# Side-chain changes in a minibinder for an ASCH domain-containing protein

A tyrosine on a strand of the target, an ASCH domain-containing protein, lay at the heart of this site, with both helices of a 73-residue minibinder resting against it. All structures and outcomes described here were predicted by computer, and none was tested experimentally.

Target sequence: MVAFNFAPEFAGPVERRVKRTTIRQTRRAKVGDRIQLYTGQRTAECRKLTEDDPACTRVTYIAIRASGITLGNVEGLPRNRDEFARLDGFEDYAAMLNWFQQRYGASEFVGYLHQWEWQE

Starting binder sequence: NNDELEEELPPAEQRRAYRRMLRRLRAHLRRLQRAYARARREGSAEAAEIAEQIEITQELIEVAQRMLDLANQ

Here is the predicted structure of the unmutated complex.
Amino acid sequence: MVAFNFAPEFAGPVERRVKRTTIRQTRRAKVGDRIQLYTGQRTAECRKLTEDDPACTRVTYIAIRASGITLGNVEGLPRNRDEFARLDGFEDYAAMLNWFQQRYGASEFVGYLHQWEWQE
Amino acid sequence: NNDELEEELPPAEQRRAYRRMLRRLRAHLRRLQRAYARARREGSAEAAEIAEQIEITQELIEVAQRMLDLANQ
């Protein structure tokens, strides 16, 4: 059982089951692990975001740089990049890149993209 | 932790995480290089796809190494 905590700005998209990925510096889950989705962990506002715990379906290396995003899988970044960004809780690809650029500036990031799905 | 990315790990934990990632990525690269050599020798259509995967894996290694260097200061 693995738990992910989300900041308020990402909690809504997770609750609505629109956001189905999260990017973390370490590999937090493997395929098949059940995932508990929270906001406000270690605070009085802690709450579970969905009634059902989804299962991790994919873990992929991801690098984020000023030039764009690289995925470490066979298929790479989807042709419809806005759909990819919405799966991570952003309005579109430009908003996603801007968010990471504001946080990291010209620096780079590499980590793990975790994806989950509910049984519905 | 209240965002998409992990909370900032202590430097020692960051270094350990990137060393582990680098070990995994380098092992994967070696497997790809062996698969590429075999695909080239056999004239397999898969050789081009494997070459792309090698490039991606090398790129990930470079970024991970730079992040480890930053964590070392």

That tyrosine, Tyr61, met Met21 and Leu25 of the binder's first helix and Leu60 of its second. Nearby, target Val110 touched binder Tyr18, Met21, Val63 and Met67. Binder Glu59 and Arg66 formed salt bridges with target Arg65 and Glu108, respectively, while the binder's N-terminal loop lay along target Ile23 and Gln25. Each trial altered the best design so far, called the current lead, and was compared with it.

Trial 1. Arg24→Asp, in the binder's first helix, was predicted to be very helpful and was carried forward. The arginine had sat close to target Arg27, putting two positive charges together. The aspartate only grazed target Tyr61 and formed no salt bridge, so the benefit probably came from removing that repulsion.

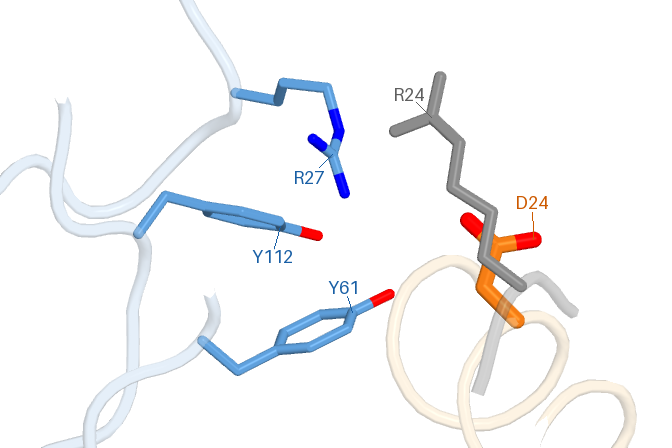
Binder Arg24→Asp is shown with target Arg27, Tyr61 and Tyr112, with the old side chain gray, the new one orange and the target's residues blue. Here and below, any dashes link polar atoms that lie close in one sampled model; some don't hold up in repeat predictions, and the text doesn't count them.

Trial 2. Asn2→Thr in the binder's loop and Met21→Phe in its first helix were together predicted to be harmful, so neither was kept. Asn2 had hydrogen-bonded to target Asp88 and touched Phe6, Lys19 and Thr22; the threonine merely brushed target Arg28. The phenylalanine retained methionine's partners, but the binder shifted. Either the lost loop contacts or the bulkier ring could have been responsible.

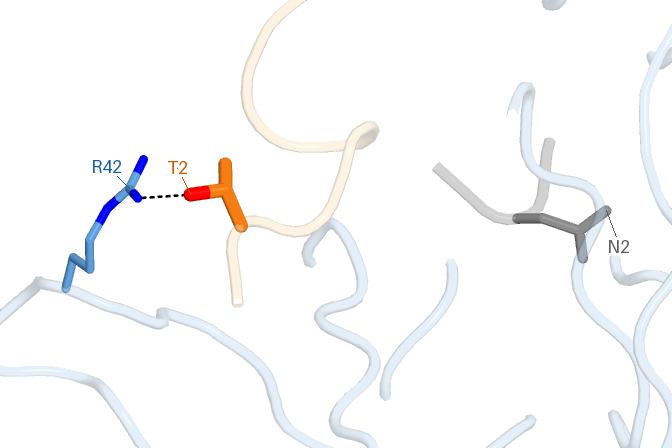
Binder Asn2→Thr is shown with target Arg42, the old binder superimposed on the new pose.

Trial 3. Two charge reversals in the binder's loop, Asp3→Arg and Glu7→Lys, came out as harmless in the prediction, leaving the current lead in place. Position 3 gave up contacts with target Ala7, Phe10 and Trp99 and brought a positive charge near target Arg103. Lys7 found no steady partner. The binder repositioned, and new packing by its Glu4 and Leu5 may have offset the losses.

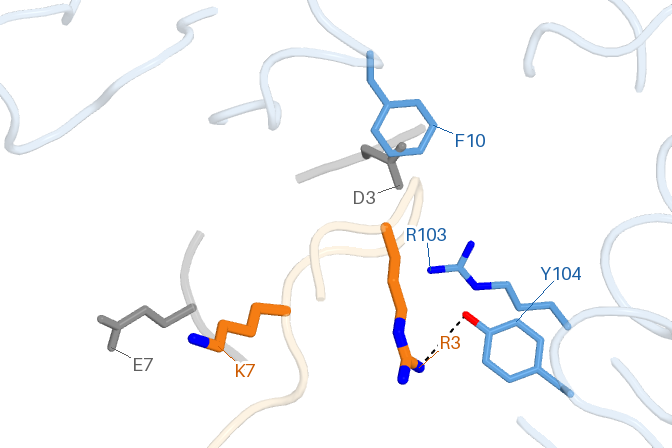
Binder Asp3→Arg and Glu7→Lys appear with target Phe10, Arg103 and Tyr104, the old binder overlaid on the new pose.

Trial 4. The loop change Leu5→Phe was predicted to be neutral and was not adopted. The binder's leucine had rested on target Asn5, whereas the phenylalanine lay against target Trp99. An aromatic ring is a reasonable partner for tryptophan, but trading one contact for another apparently brought no net gain.

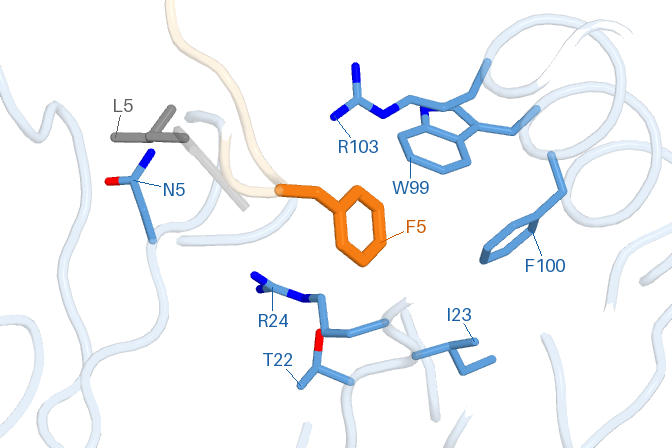
Binder Leu5→Phe is shown with target residues including Asn5 and Trp99, the old binder superimposed on the new pose.

Trial 5. In the binder's second helix, Met67→Tyr was predicted to be harmful and was dropped. Methionine had touched target Ala106, Glu108 and Phe109. Tyrosine kept the last two, but the binder moved and its Leu60 lost contact with target Ile62. A rigid ring may have fitted this edge less easily than a flexible chain.

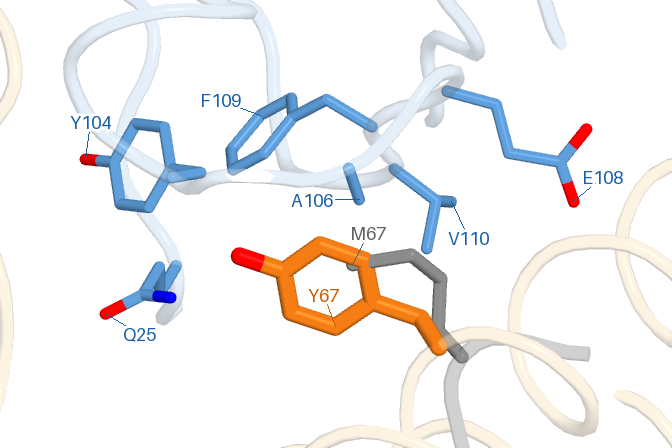
Binder Met67→Tyr appears with target residues including Ala106, Glu108 and Phe109.

Trial 6. Glu8→Pro in the loop, combined with Asp24→Glu in the first helix, was predicted to be helpful, and both entered the current lead. Binder position 8 exchanged a salt bridge with target Arg103 for packing against Arg103 and Tyr104. Glu24, a methylene longer than aspartate, formed a salt bridge with target Arg27 and hydrogen bonds with target Tyr61 and Tyr112. Longer reach and a stiffer loop were both plausible benefits, but their shares could not be separated.

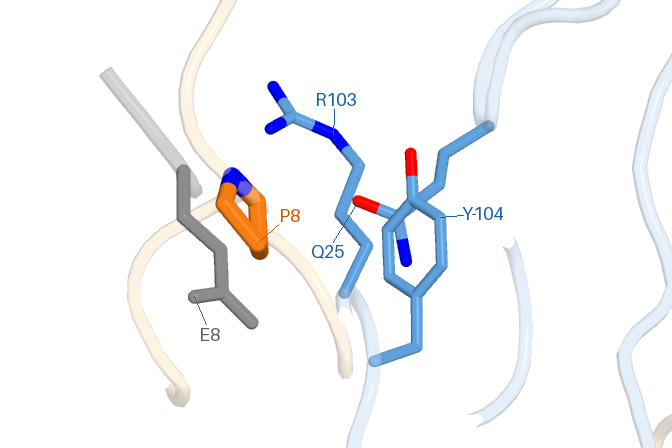
Binder Glu8→Pro is shown with target Gln25, Arg103 and Tyr104.

Trial 7. Leu25→Phe and Leu60→Ala, one in each binder helix, were predicted to be very harmful and were discarded. The phenylalanine spread from target Tyr61 onto Val110 and Tyr112, while the alanine kept Tyr61 but lost target Thr70. Binder Tyr18 also lost its hydrogen bonds to target Gln25 and the Val110 backbone. Redistributing bulk around Tyr61 may have unsettled the first helix.

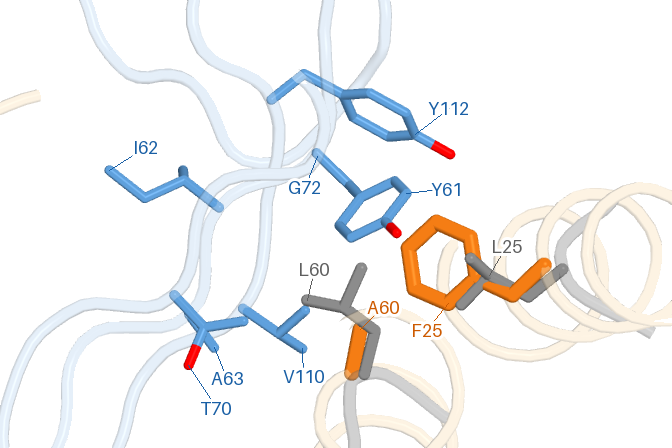
Binder Leu25→Phe and Leu60→Ala appear with target residues including Tyr61, Thr70, Val110 and Tyr112.

Trial 8. Pairing Met21→Ser in the first helix with Val63→Ile in the second was harmful in the prediction, so the current lead stood. Binder Met21 had covered target Tyr61, Val110, Gly111 and Tyr112; serine offered only a hydrogen bond to Tyr112. Isoleucine kept target Glu108 but exchanged Val110 for Ala63 and Arg65. Lost nonpolar packing was a likely cost, although neither change was tested alone.

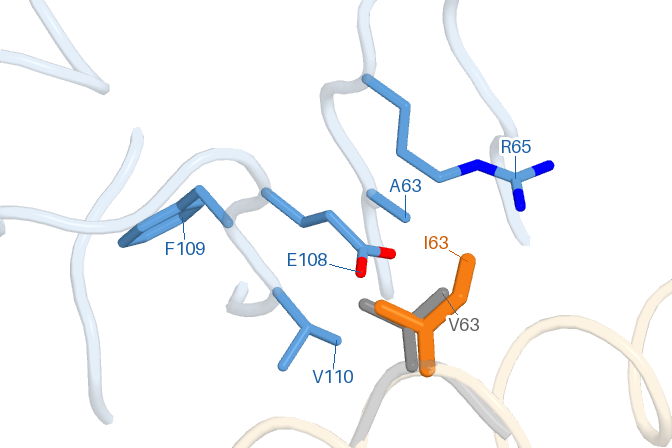
Binder Val63→Ile is shown with target Ala63, Arg65, Glu108, Phe109 and Val110.

Trial 9. Lengthening a loop side chain through Asp3→Glu was predicted to be harmless, and the current lead kept its aspartate. That binder residue had formed a salt bridge with target Lys19, though it also lay near the negative target Asp88. Glutamate paired with target Arg28 instead. One charged partner seemed about as useful as the other.

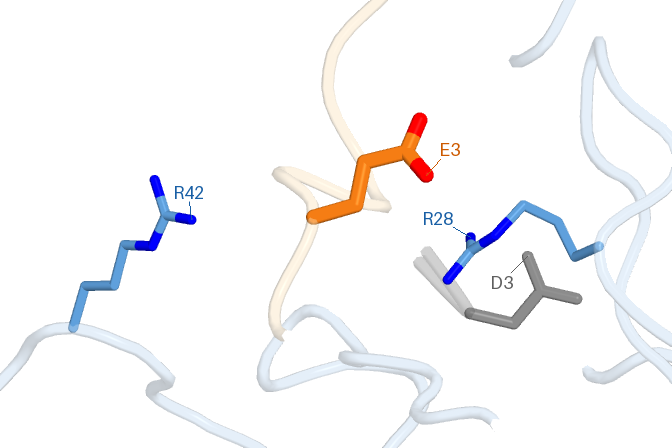
Binder Asp3→Glu appears with target Arg28 and Arg42, the old binder overlaid on the new pose.

Trial 10. On its own, Leu25→Phe in the first helix was predicted to be very harmful and was rejected. Both side chains lay against target Tyr61, but with phenylalanine, binder Gln14 lost its packing against target Gln25 and binder Tyr18 lost its hydrogen bond there. The larger ring may have disturbed how the helix sat. This change was therefore enough to cause a large setback without the alanine of trial 7.

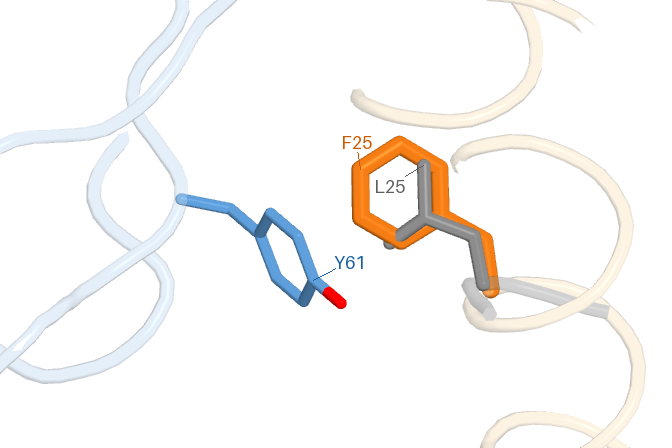
Binder Leu25→Phe is shown with target Tyr61.

Trial 11. The helix changes Leu25→Ile and Leu60→Gly were jointly predicted to be strongly harmful, and both leucines stayed. Isoleucine still met target Tyr61, but glycine, lacking a side chain, scarcely reached target Tyr61 or Thr70. Glycine also tends to destabilize helices, and isoleucine branches closer to the backbone than leucine does, so either change could have contributed.

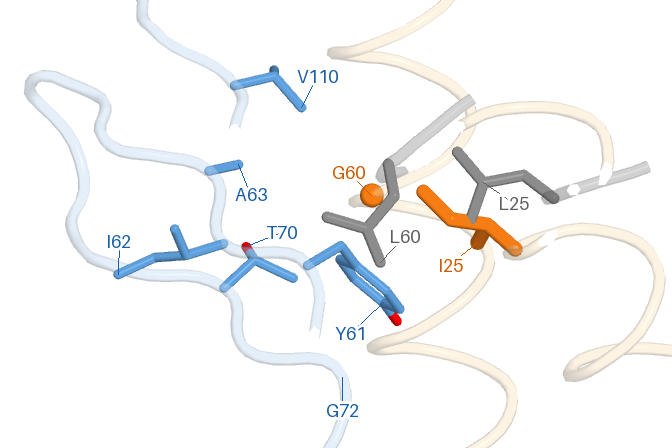
Binder Leu25→Ile and Leu60→Gly appear with target residues including Tyr61, Thr70 and Val110.

Trial 12. Near the binder's N-terminus, Asn2→Glu was predicted to make no real difference and was not retained. In the current lead, the asparagine lay against target Trp99, which the glutamate only skimmed. Binder Asn2 had already switched partners between designs, suggesting that it was not a fixed anchor.

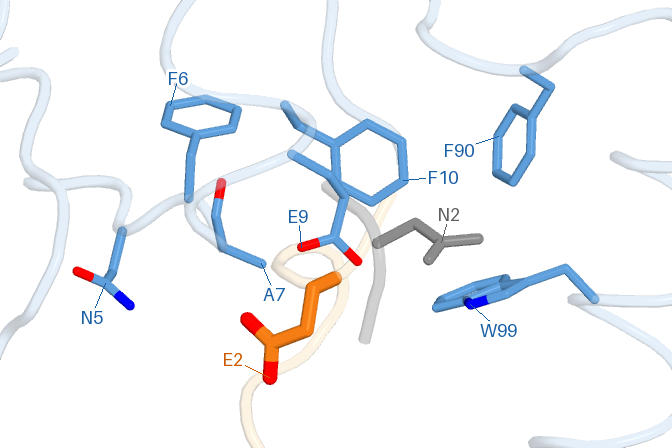
Binder Asn2→Glu is shown with target residues including Asn5, Phe10 and Trp99.

Trial 13. Glu6→Gly, in the binder's loop, was predicted to be helpful and joined the current lead. Salt bridges with target Arg24 and Arg28 disappeared, while a backbone hydrogen bond to target Arg103 survived. Binder Asp3 gained packing against target Arg24 and Gln25, plus a hydrogen bond to the Gln25 backbone. Glycine's flexibility may have let the loop settle in a way that outweighed the lost charge pairs.

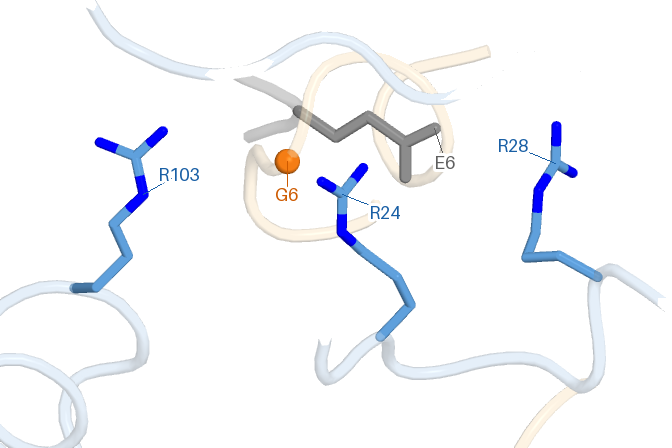
Binder Glu6→Gly appears with target Arg24, Arg28 and Arg103.

Trial 14. In the second helix, Leu70→Tyr was predicted to be harmless and left the current lead unchanged. The binder's leucine had hardly reached target Ala106; tyrosine rested against it and hydrogen-bonded to target Glu108. The added contacts brought no evident benefit, perhaps because water competes well for hydrogen bonds at an interface's edge.

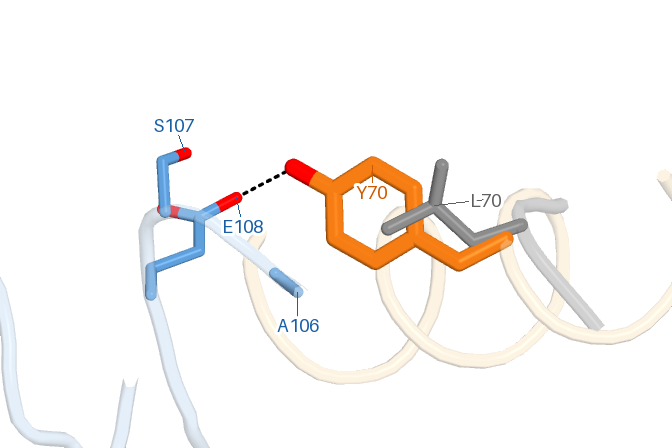
Binder Leu70→Tyr is shown with target Ala106, Ser107 and Glu108.

Trial 15. Together, Glu7→Asn in the loop and Glu24→Asp in the first helix were predicted to be harmful and were set aside. The asparagine gained a hydrogen bond to target Arg103. The shorter acid, however, lost the salt bridge with target Arg27 and the hydrogen bonds to target Tyr61 and Tyr112. As in trial 6, reach at binder position 24 seemed to matter, though again a second change clouded the comparison.

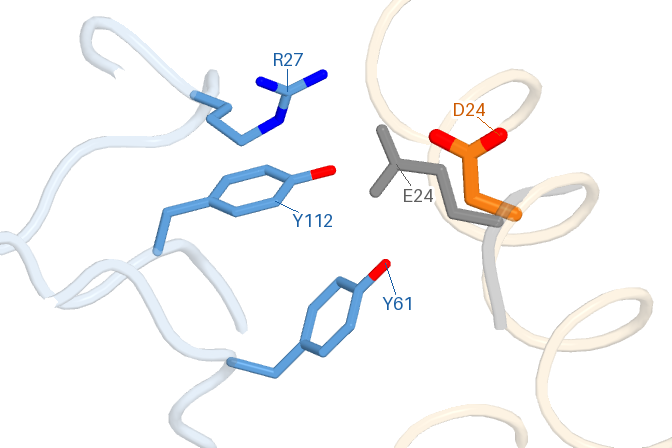
Binder Glu24→Asp appears with target Arg27, Tyr61 and Tyr112.

Trial 16. The prediction rated Leu60→Asn, in the second helix, as harmless, and the current lead stayed as it was. Leucine had packed against target Tyr61 and Thr70; asparagine hydrogen-bonded to Thr70 and touched target Val110. A polar side chain of similar size could apparently compensate here by engaging the threonine.

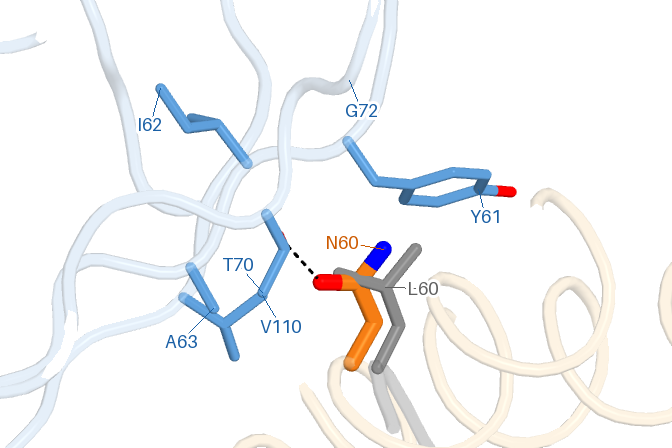
Binder Leu60→Asn is shown with target residues including Tyr61, Thr70 and Val110.

Trial 17. Ile56→Val, in the binder's second helix, was predicted to be neutral and was not taken up. Both side chains made only glancing contact with target Thr70, Leu71 and Gly72, so removing a methyl group probably cost little packing.

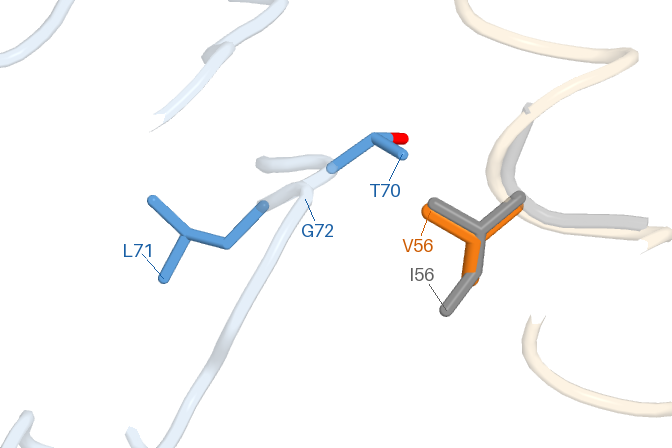
Binder Ile56→Val appears with target Thr70, Leu71 and Gly72.

The best design overall came from trial 13 and differed from the start by Glu6→Gly, Glu8→Pro and Arg24→Glu. It ranked far above the starting binder, and its interface was predicted with confidence.

Final binder sequence: NNDELGEPLPPAEQRRAYRRMLRELRAHLRRLQRAYARARREGSAEAAEIAEQIEITQELIEVAQRMLDLANQ

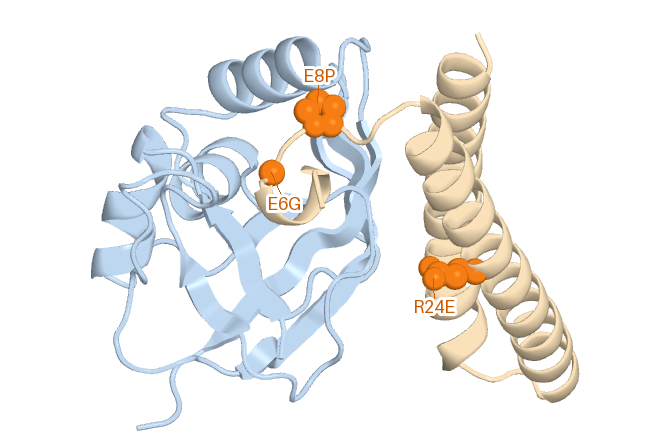
The whole final complex is shown with the target pale blue, the binder pale orange and the side chains that differ from the start as orange spheres.

Against this target, the predictions favored nonpolar packing over Tyr61 and Val110, supplied by binder Tyr18, Met21, Leu25, Leu60 and Val63, with Met67 on target Phe109. Leucine was preferred at binder position 25, whereas position 60 also tolerated asparagine.

Around that center, they favored an acid at binder position 24, most likely glutamate, which reached target Arg27, Tyr61 and Tyr112. Binder Glu59 and Arg66 complemented target Arg65 and Glu108, and binder Gln14 and Tyr18 hydrogen-bonded to target Gln25, although these positions were never varied. In the binder's loop, glycine was favored at position 6, and proline at position 8 when accompanied by Glu24.

The predictions argued against a positive charge facing target Arg27, phenylalanine at binder position 25 and tyrosine at position 67. Replacing binder Met21, or shrinking Leu60 to alanine or glycine, also looked risky, though that evidence came only from paired changes.